Target, a KTSC domain-containing protein from the Rhizobium/Agrobacterium group: MPDYLQCREAGEAGWELMRIHLRSKLIDSIEYDEMSFRMTVFMSNGQVREFCEVPVVVIADLCDASSPGNYYMRAIRNRYPAP

Starting antibody Fv, with the heavy and light chains each numbered sequentially: VH: EVQLVQSGAEVKKPGSSVKVSCKASGGSFGSPQISWVRQAPGQGLEWMGGINIIYGITNYAQKFQGRVTITADESTSTAYMELSSLRSEDTAVYYCARGADLDGYYDIWGQGTLVTVSS VL: NFMLTQPHSVSESPGKTVTISCTRSSGSIDGLYVYWYQQRPGSAPTTVIYRNDERPSGVPDRFSGSIDSSSNSASLTISGLKTEDEADYYCQSIDFFGDIEVFGGGTKLTVL

Predicted structure:
Amino acid sequence: MPDYLQCREAGEAGWELMRIHLRSKLIDSIEYDEMSFRMTVFMSNGQVREFCEVPVVVIADLCDASSPGNYYMRAIRNRYPAP
Amino acid sequence: EVQLVQSGAEVKKPGSSVKVSCKASGGSFGSPQISWVRQAPGQGLEWMGGINIIYGITNYAQKFQGRVTITADESTSTAYMELSSLRSEDTAVYYCARGADLDGYYDIWGQGTLVTVSS
Amino acid sequence: NFMLTQPHSVSESPGKTVTISCTRSSGSIDGLYVYWYQQRPGSAPTTVIYRNDERPSGVPDRFSGSIDSSSNSASLTISGLKTEDEADYYCQSIDFFGDIEVFGGGTKLTVL
């Protein structure tokens, strides 16, 4: 495994999934596992979508997007495989 | 600069299939999202479906589910739309269009392919 | 699933301003971007507005887009109307939970 854990904030011995809440009427939150490159998207209607092979830059871009729902539809849903 | 060049007009019999091609000039689409939109004579634009050409992930409008198959060959920079069980109401101009990267709108459209379905 | 409803046709004189509406039948118009396409007779569509109110390079600033949350609609406004603006106009958005793209029915603009 690369030195990814060494780039995380201190406080725990292991890797910890981060839950990020978005300002969106369509997406409530996401979870991202930097070790496996897996992203879980929690939709506001209760649906849950999972994606593999998601680079960390996509997480940053989704979090910075002015419209997370639009970013998801154009840059995530059709561009990364599901488990 | 990318242009989408579609295959030529076709005349088809009811019950048959048509396969329309859409090739990116210059060797690359420049974006992975390719969609197909048709327009019957005197009618509006109707989204049929699309494909991510890298992963082969497709989605289709419910109206066409079971009759449409969208494929792509990234090595030749060509997308295809095949519509089966043709009827006269399938007579239309069929467009391919590239989804703009990260903005989600169709920034480049093919010239259109007229498919005429007649007895 | 939702529909985008546009007037079938609108007309106005050269130099005037026209507004074409696009009303979303269910779900919020604010949820996802609205895009506008112009189609001149015999031609493929071209984009005149993206991301609700932005213009691609080469589109005159007399084309503008807006969103009205209270009526759950988008609008395309063309000021300083020219005869070359005579075309069909389509709005488009996405059905997020249904995972499909939706075009409005189209509006024929006549410049008289």

All structures and binding outcomes here are computed predictions, and none comes from an experiment.

## Round 1: light F96 and F97

The first variant carries light F96->M/F97->L in CDR-L3. Light F96 lies against target L26, I27, M43, G69, Y72 and M73, and light F97 against target L26, M43 and N45.

In the prediction, it looks like a far worse binder than the starting design, which remains the running best. No reliable pose emerges. Both replacements are hydrophobic, so this largely nonpolar patch may need the size and flat shape of at least one ring.

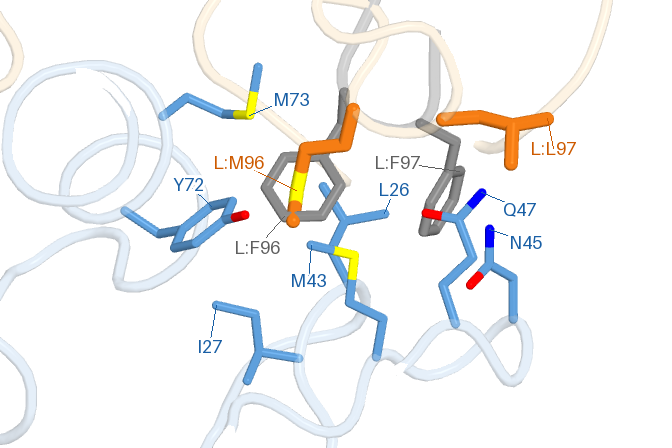
Light F96->M/F97->L, with old side chains in gray, new ones in orange, and target L26, I27, M43, N45, Q47, Y72 and M73 in blue. Each close-up shows one of several predicted models, with close polar atoms joined by dashes; the description keeps to bonds found in a majority of the models.

## Round 2: heavy Y55 and L102

Heavy Y55->K/L102->T changes a CDR-H2 tyrosine that rests on target R79 and P81, and a CDR-H3 leucine that grazes target R74.

The variant's predicted grip is far looser than before, and its placement is uncertain. Lysine would put a positive charge beside target R79 where a ring used to lie. That is a plausible cause, though the two mutations cannot be separated.

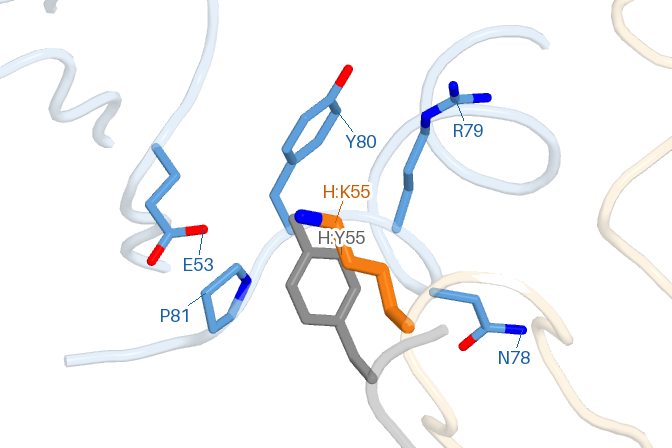
Heavy Y55->K with target E53, N78, R79, Y80 and P81.

## Round 3: light F97

Light F97->V alters only the phenylalanine that contacts target L26, M43 and N45.

This variant is one to drop: it is predicted to bind far worse, with no dependable pose. Light F96 cannot sustain the interface through this change. Valine is probably too short to cover the surface that the ring buried.

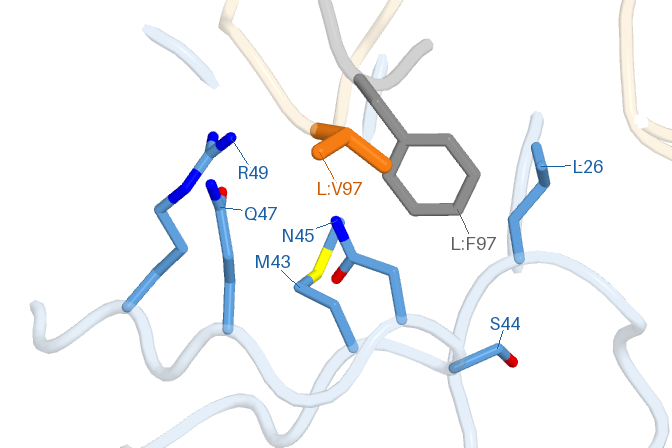
Light F97->V with target L26, M43, S44, N45, Q47 and R49.

## Round 4: heavy D101

Heavy D101->P replaces a CDR-H3 aspartate that forms a salt bridge with target R79.

Carrying it, the binder forms a predicted interaction that roughly matches that of the running best, and the mutation is not kept. Proline only brushes target R79. Meanwhile, heavy I57 settles against target N78, and heavy Q33 loses its hydrogen bond to that residue. Either the salt bridge contributes little or the new packing offsets its loss.

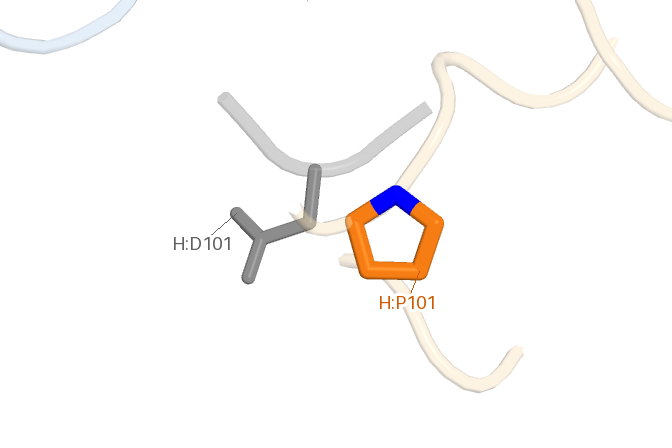
Heavy D101->P, with the old binder overlaid on the new pose and no target residue near enough to draw.

## Round 5: heavy N52

Heavy N52->E changes a CDR-H2 asparagine that sits against target N78 and hydrogen-bonds to its backbone.

As modelled, the variant looks like a far worse binder than the running best, and it cannot be placed reliably. Asparagine can donate a hydrogen bond, whereas charged glutamate cannot. The longer side chain may also crowd this spot or bury an unpaired charge.

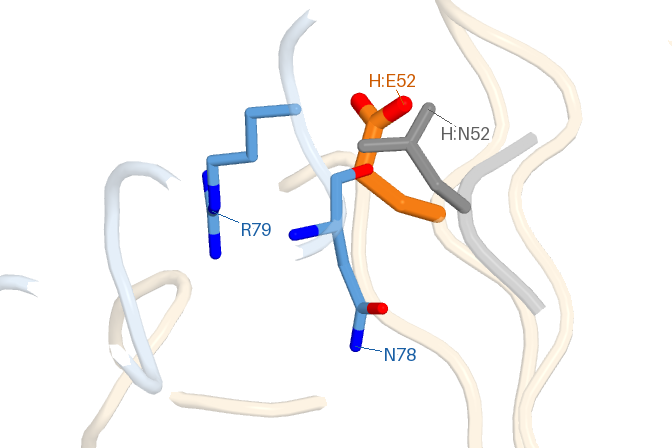
Heavy N52->E overlaid on the earlier design's pose, with target N78 and R79.

## Round 6: heavy G99

Heavy G99->E adds a side chain at a CDR-H3 position with no consistent target contact.

The variant's computed grip is tighter than before, and it becomes the running best. The glutamate has no stable partner on the target either. Heavy I57 gains packing against target N78 while heavy Q33 loses its hydrogen bond there, but the same exchange came without benefit in round 4. The contacts do not explain the gain, though longer-range attraction to the target's arginines is a possibility.

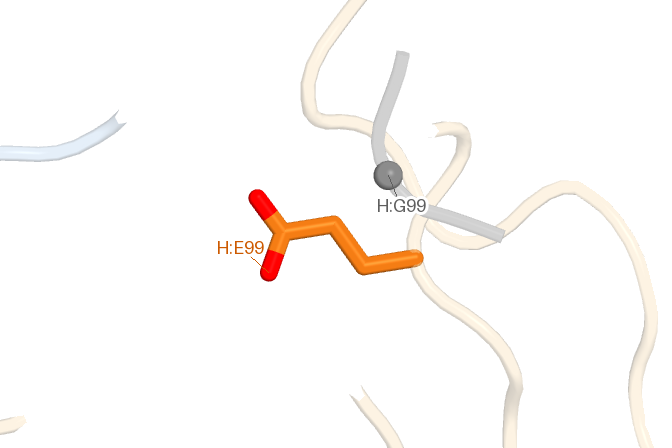
Heavy G99->E, with no target residue near enough to draw.

## Round 7: heavy Y55 and N59

Heavy Y55->L/N59->L falls within CDR-H2. The tyrosine lies on target R79 and P81, and the asparagine makes glancing contact with target R77 and N78.

This one is dropped, as it is expected to bind far worse and yields no trustworthy pose. Leucine adds no charge, so loss of the tyrosine ring could account for both this result and round 2. Neither round tests that loss alone.

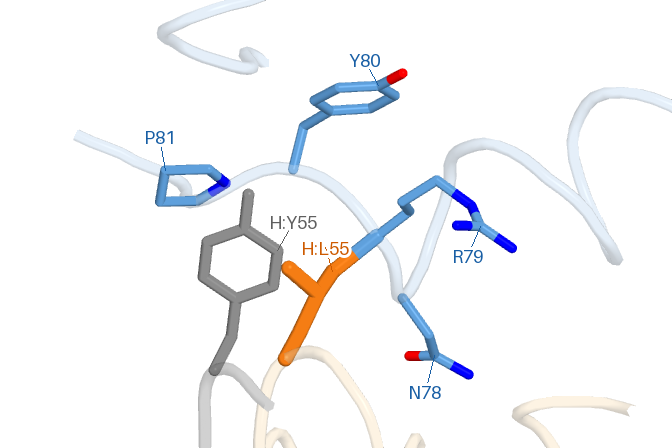
Heavy Y55->L with target N78, R79, Y80 and P81.

## Round 8: light G31

Light G31->D replaces a CDR-L1 glycine that only skims target L26, S67 and N70.

With this mutation, the binder's predicted interaction is far stronger than that of the running best, and it is carried forward alongside heavy G99->E. The aspartate packs against target L26, probably filling space that glycine left open. Its charge may also suit nearby target K25, although no salt bridge is evident in this round.

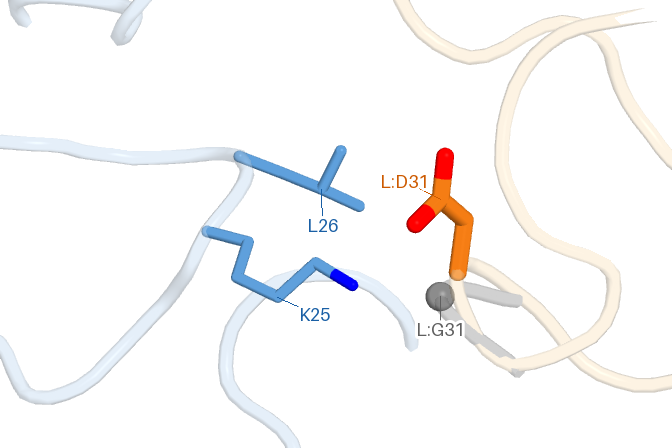
Light G31->D with target K25 and L26.

## Round 9: heavy Q33 and light I100

The mutations are heavy Q33->P/light I100->E. The CDR-H1 glutamine lightly touches target R77, N78 and R79, while the CDR-L3 isoleucine has no regular target contact.

The modelled variant looks like neither a better nor a worse binder than the running best, and is set aside. Proline packs against target N78 and R79, while light E100 finds no lasting partner. Heavy I57 reaches target Y80, and salt bridges link heavy E99 to target R79 and light D31 to target K25. Why these added contacts bring no net benefit is unclear.

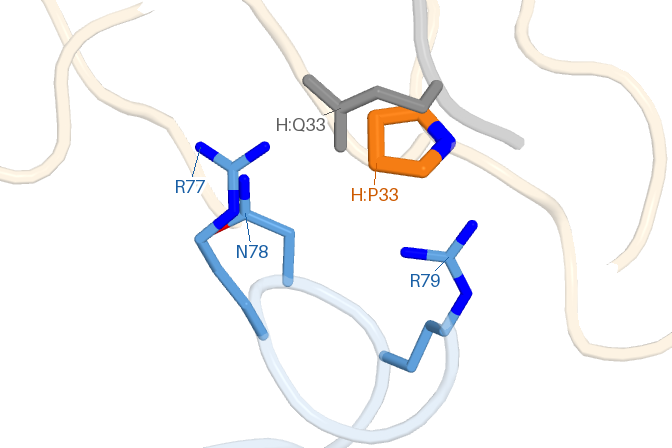
Heavy Q33->P with target R77, N78 and R79.

## Round 10: heavy Q33 and light I94

Heavy Q33->L/light I94->F changes the same glutamine, at the edge of target R77, N78 and R79, plus a CDR-L3 isoleucine resting on target M73.

The predicted grip is tighter than before, and both mutations enter the running best. Leucine packs against target N78 and R79, and phenylalanine against target M73. Heavy I57 meets target Y80, heavy E99 forms a salt bridge with target R79, and light F96 gains a backbone hydrogen bond to target R49.

Much of this also appeared in round 9. The difference may lie in leucine's fit, the new hydrogen bond or the pairing of an aromatic ring with methionine, but neither mutation can take sole credit.

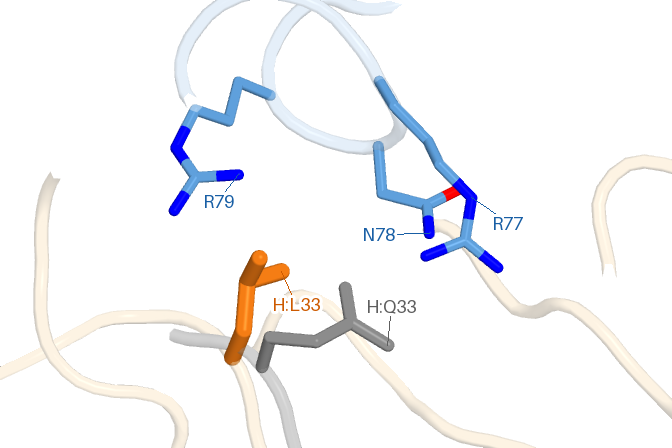
Heavy Q33->L with target R77, N78 and R79.

## Round 11: light Y33

Light Y33->N replaces a CDR-L1 tyrosine that packs against target N70 and makes a backbone hydrogen bond with it.

The prediction is no gain, no loss, so tyrosine stays. Asparagine retains both contacts and adds another hydrogen bond to target N70. The ring seems dispensable, perhaps because the backbone does the work or the new bond compensates.

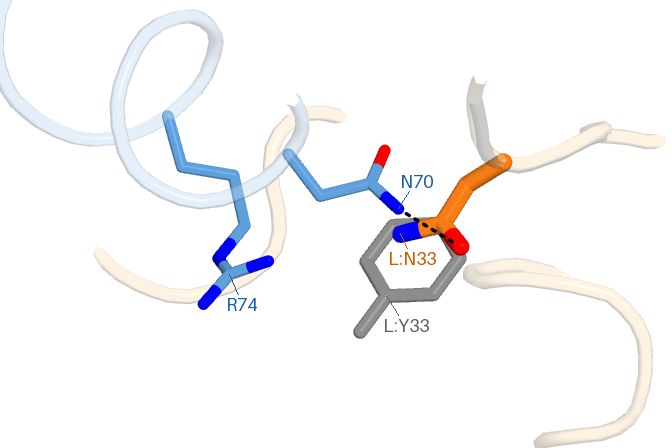
Light Y33->N with target N70 and R74.

## Round 12: heavy D103

Heavy D103->K reverses the charge of a CDR-H3 residue in marginal contact with target R74.

Carrying the lysine, the binder forms a computed interaction about equal to that of the running best, which stands. The new side chain makes no persistent target contact. It can probably turn toward solvent, where its charge matters little.

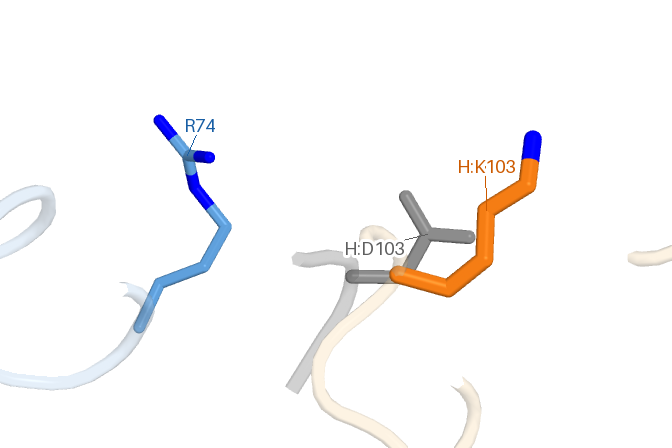
Heavy D103->K with target R74.

## Round 13: heavy A100

Heavy A100->S adds a hydroxyl to a CDR-H3 residue that does not consistently touch the target.

In the prediction, the variant looks neither better nor worse than the running best, and it is not adopted. Serine does not engage the target either, so this small change probably leaves the interface undisturbed.

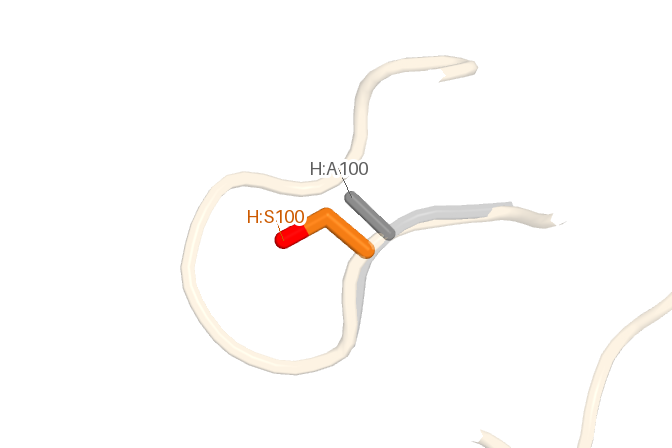
Heavy A100->S, with no target residue near enough to draw.

## Round 14: light L32

Light L32->T changes a CDR-L1 leucine nestled against target L26, G69, N70 and M73.

The variant's modelled grip is looser than before, so leucine stays. Threonine loses target L26 and G69 and only grazes N70 and M73. Shorter and more polar, it seems unable to span this part of the hydrophobic patch.

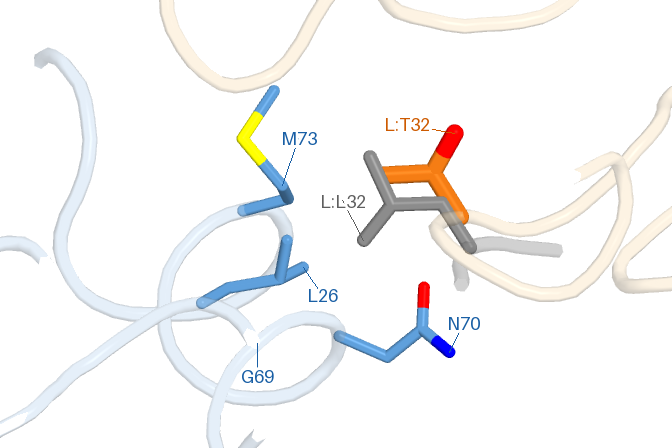
Light L32->T with target L26, G69, N70 and M73.

## Round 15: heavy E99 and light E101

Heavy E99->W/light E101->R replaces glutamates in CDR-H3 and CDR-L3, which form salt bridges with target R79 and R77 respectively.

The variant is dropped, with far worse predicted binding. Tryptophan merely brushes target R79, and the new arginine holds no steady contact. Light D99 also loses its backbone hydrogen bond to target R77, although heavy N52 gains packing against target N78. Losing both salt bridges and adding positive charge near a basic surface probably explains the decline, but each mutation's share is unknown.

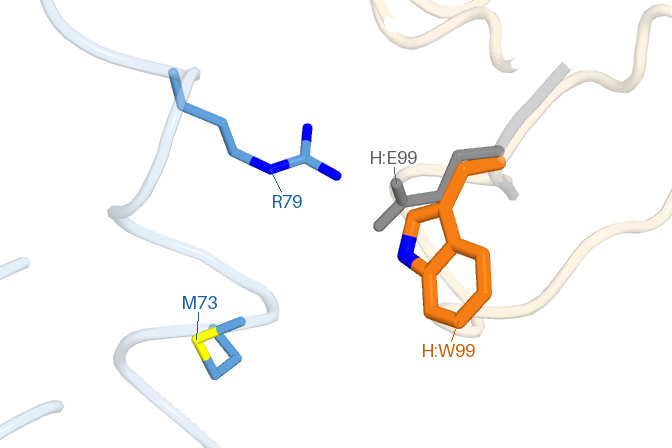
Heavy E99->W with target M73 and R79.

## Round 16: heavy L33 and light F96

The mutations are heavy L33->S/light F96->R. The leucine lies against target N78 and R79. The phenylalanine contacts target L26, I27, M43, G69, Y72 and M73, and has a backbone hydrogen bond to target R49.

Carrying both, the binder forms a predicted interaction far weaker than that of the running best, with no credible pose. Burying arginine in a nonpolar pocket is likely costly, and serine may give up the leucine's packing as well.

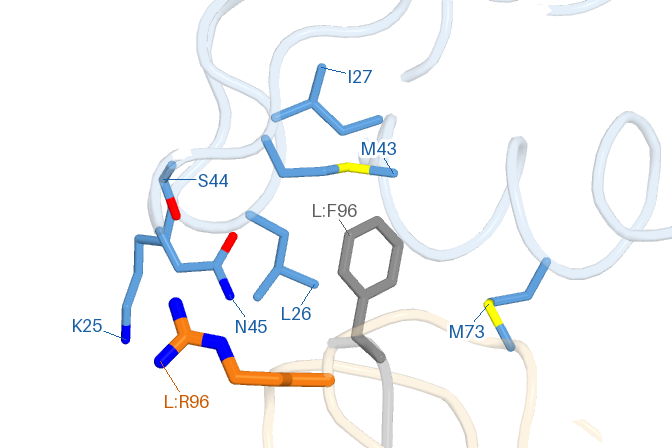
Light F96->R overlaid on the earlier design's pose, with target K25, L26, I27, M43, S44, N45 and M73.

## Overall best design

The best design is the round 10 variant, which combines heavy Q33->L/G99->E with light G31->D/I94->F. It is predicted to bind far better than the start, and its interface is modelled with confidence.

Its sequence: VH: EVQLVQSGAEVKKPGSSVKVSCKASGGSFGSPLISWVRQAPGQGLEWMGGINIIYGITNYAQKFQGRVTITADESTSTAYMELSSLRSEDTAVYYCAREADLDGYYDIWGQGTLVTVSS VL: NFMLTQPHSVSESPGKTVTISCTRSSGSIDDLYVYWYQQRPGSAPTTVIYRNDERPSGVPDRFSGSIDSSSNSASLTISGLKTEDEADYYCQSFDFFGDIEVFGGGTKLTVL

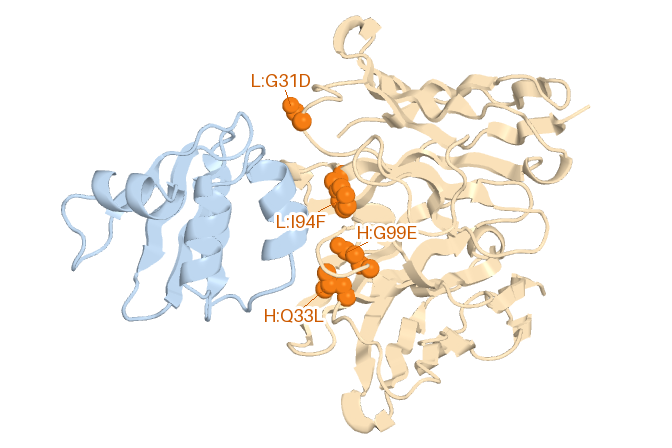
The whole final complex, with the target in pale blue, the binder in pale orange and side chains that differ from the start as orange spheres.

## What the target wants

The predictions favor large hydrophobic side chains over target L26, M43 and M73: phenylalanines at light 96 and 97, and leucine at light 32. Aspartate at light 31 borders this patch and pairs with target K25 in the final model. Light F94 and heavy L33 are favored as a pair.

Along target R77 to P81, the preferred design uses heavy N52 to hydrogen-bond to the backbone, with heavy L33, Y55 and I57 supplying packing. Acidic residues meet the arginines: heavy E99 at target R79, light D99 at target R49 and R77, and light E101 at target R77. Heavy 100, 101 and 103 and light 33 tolerate the substitutions tried.

The predictions argue against shrinking light F97 or L32, and against glutamate at heavy 52. On the evidence of paired mutations only, they also disfavor removing the rings of light F96 or heavy Y55, and giving up the glutamates that face target R77 and R79.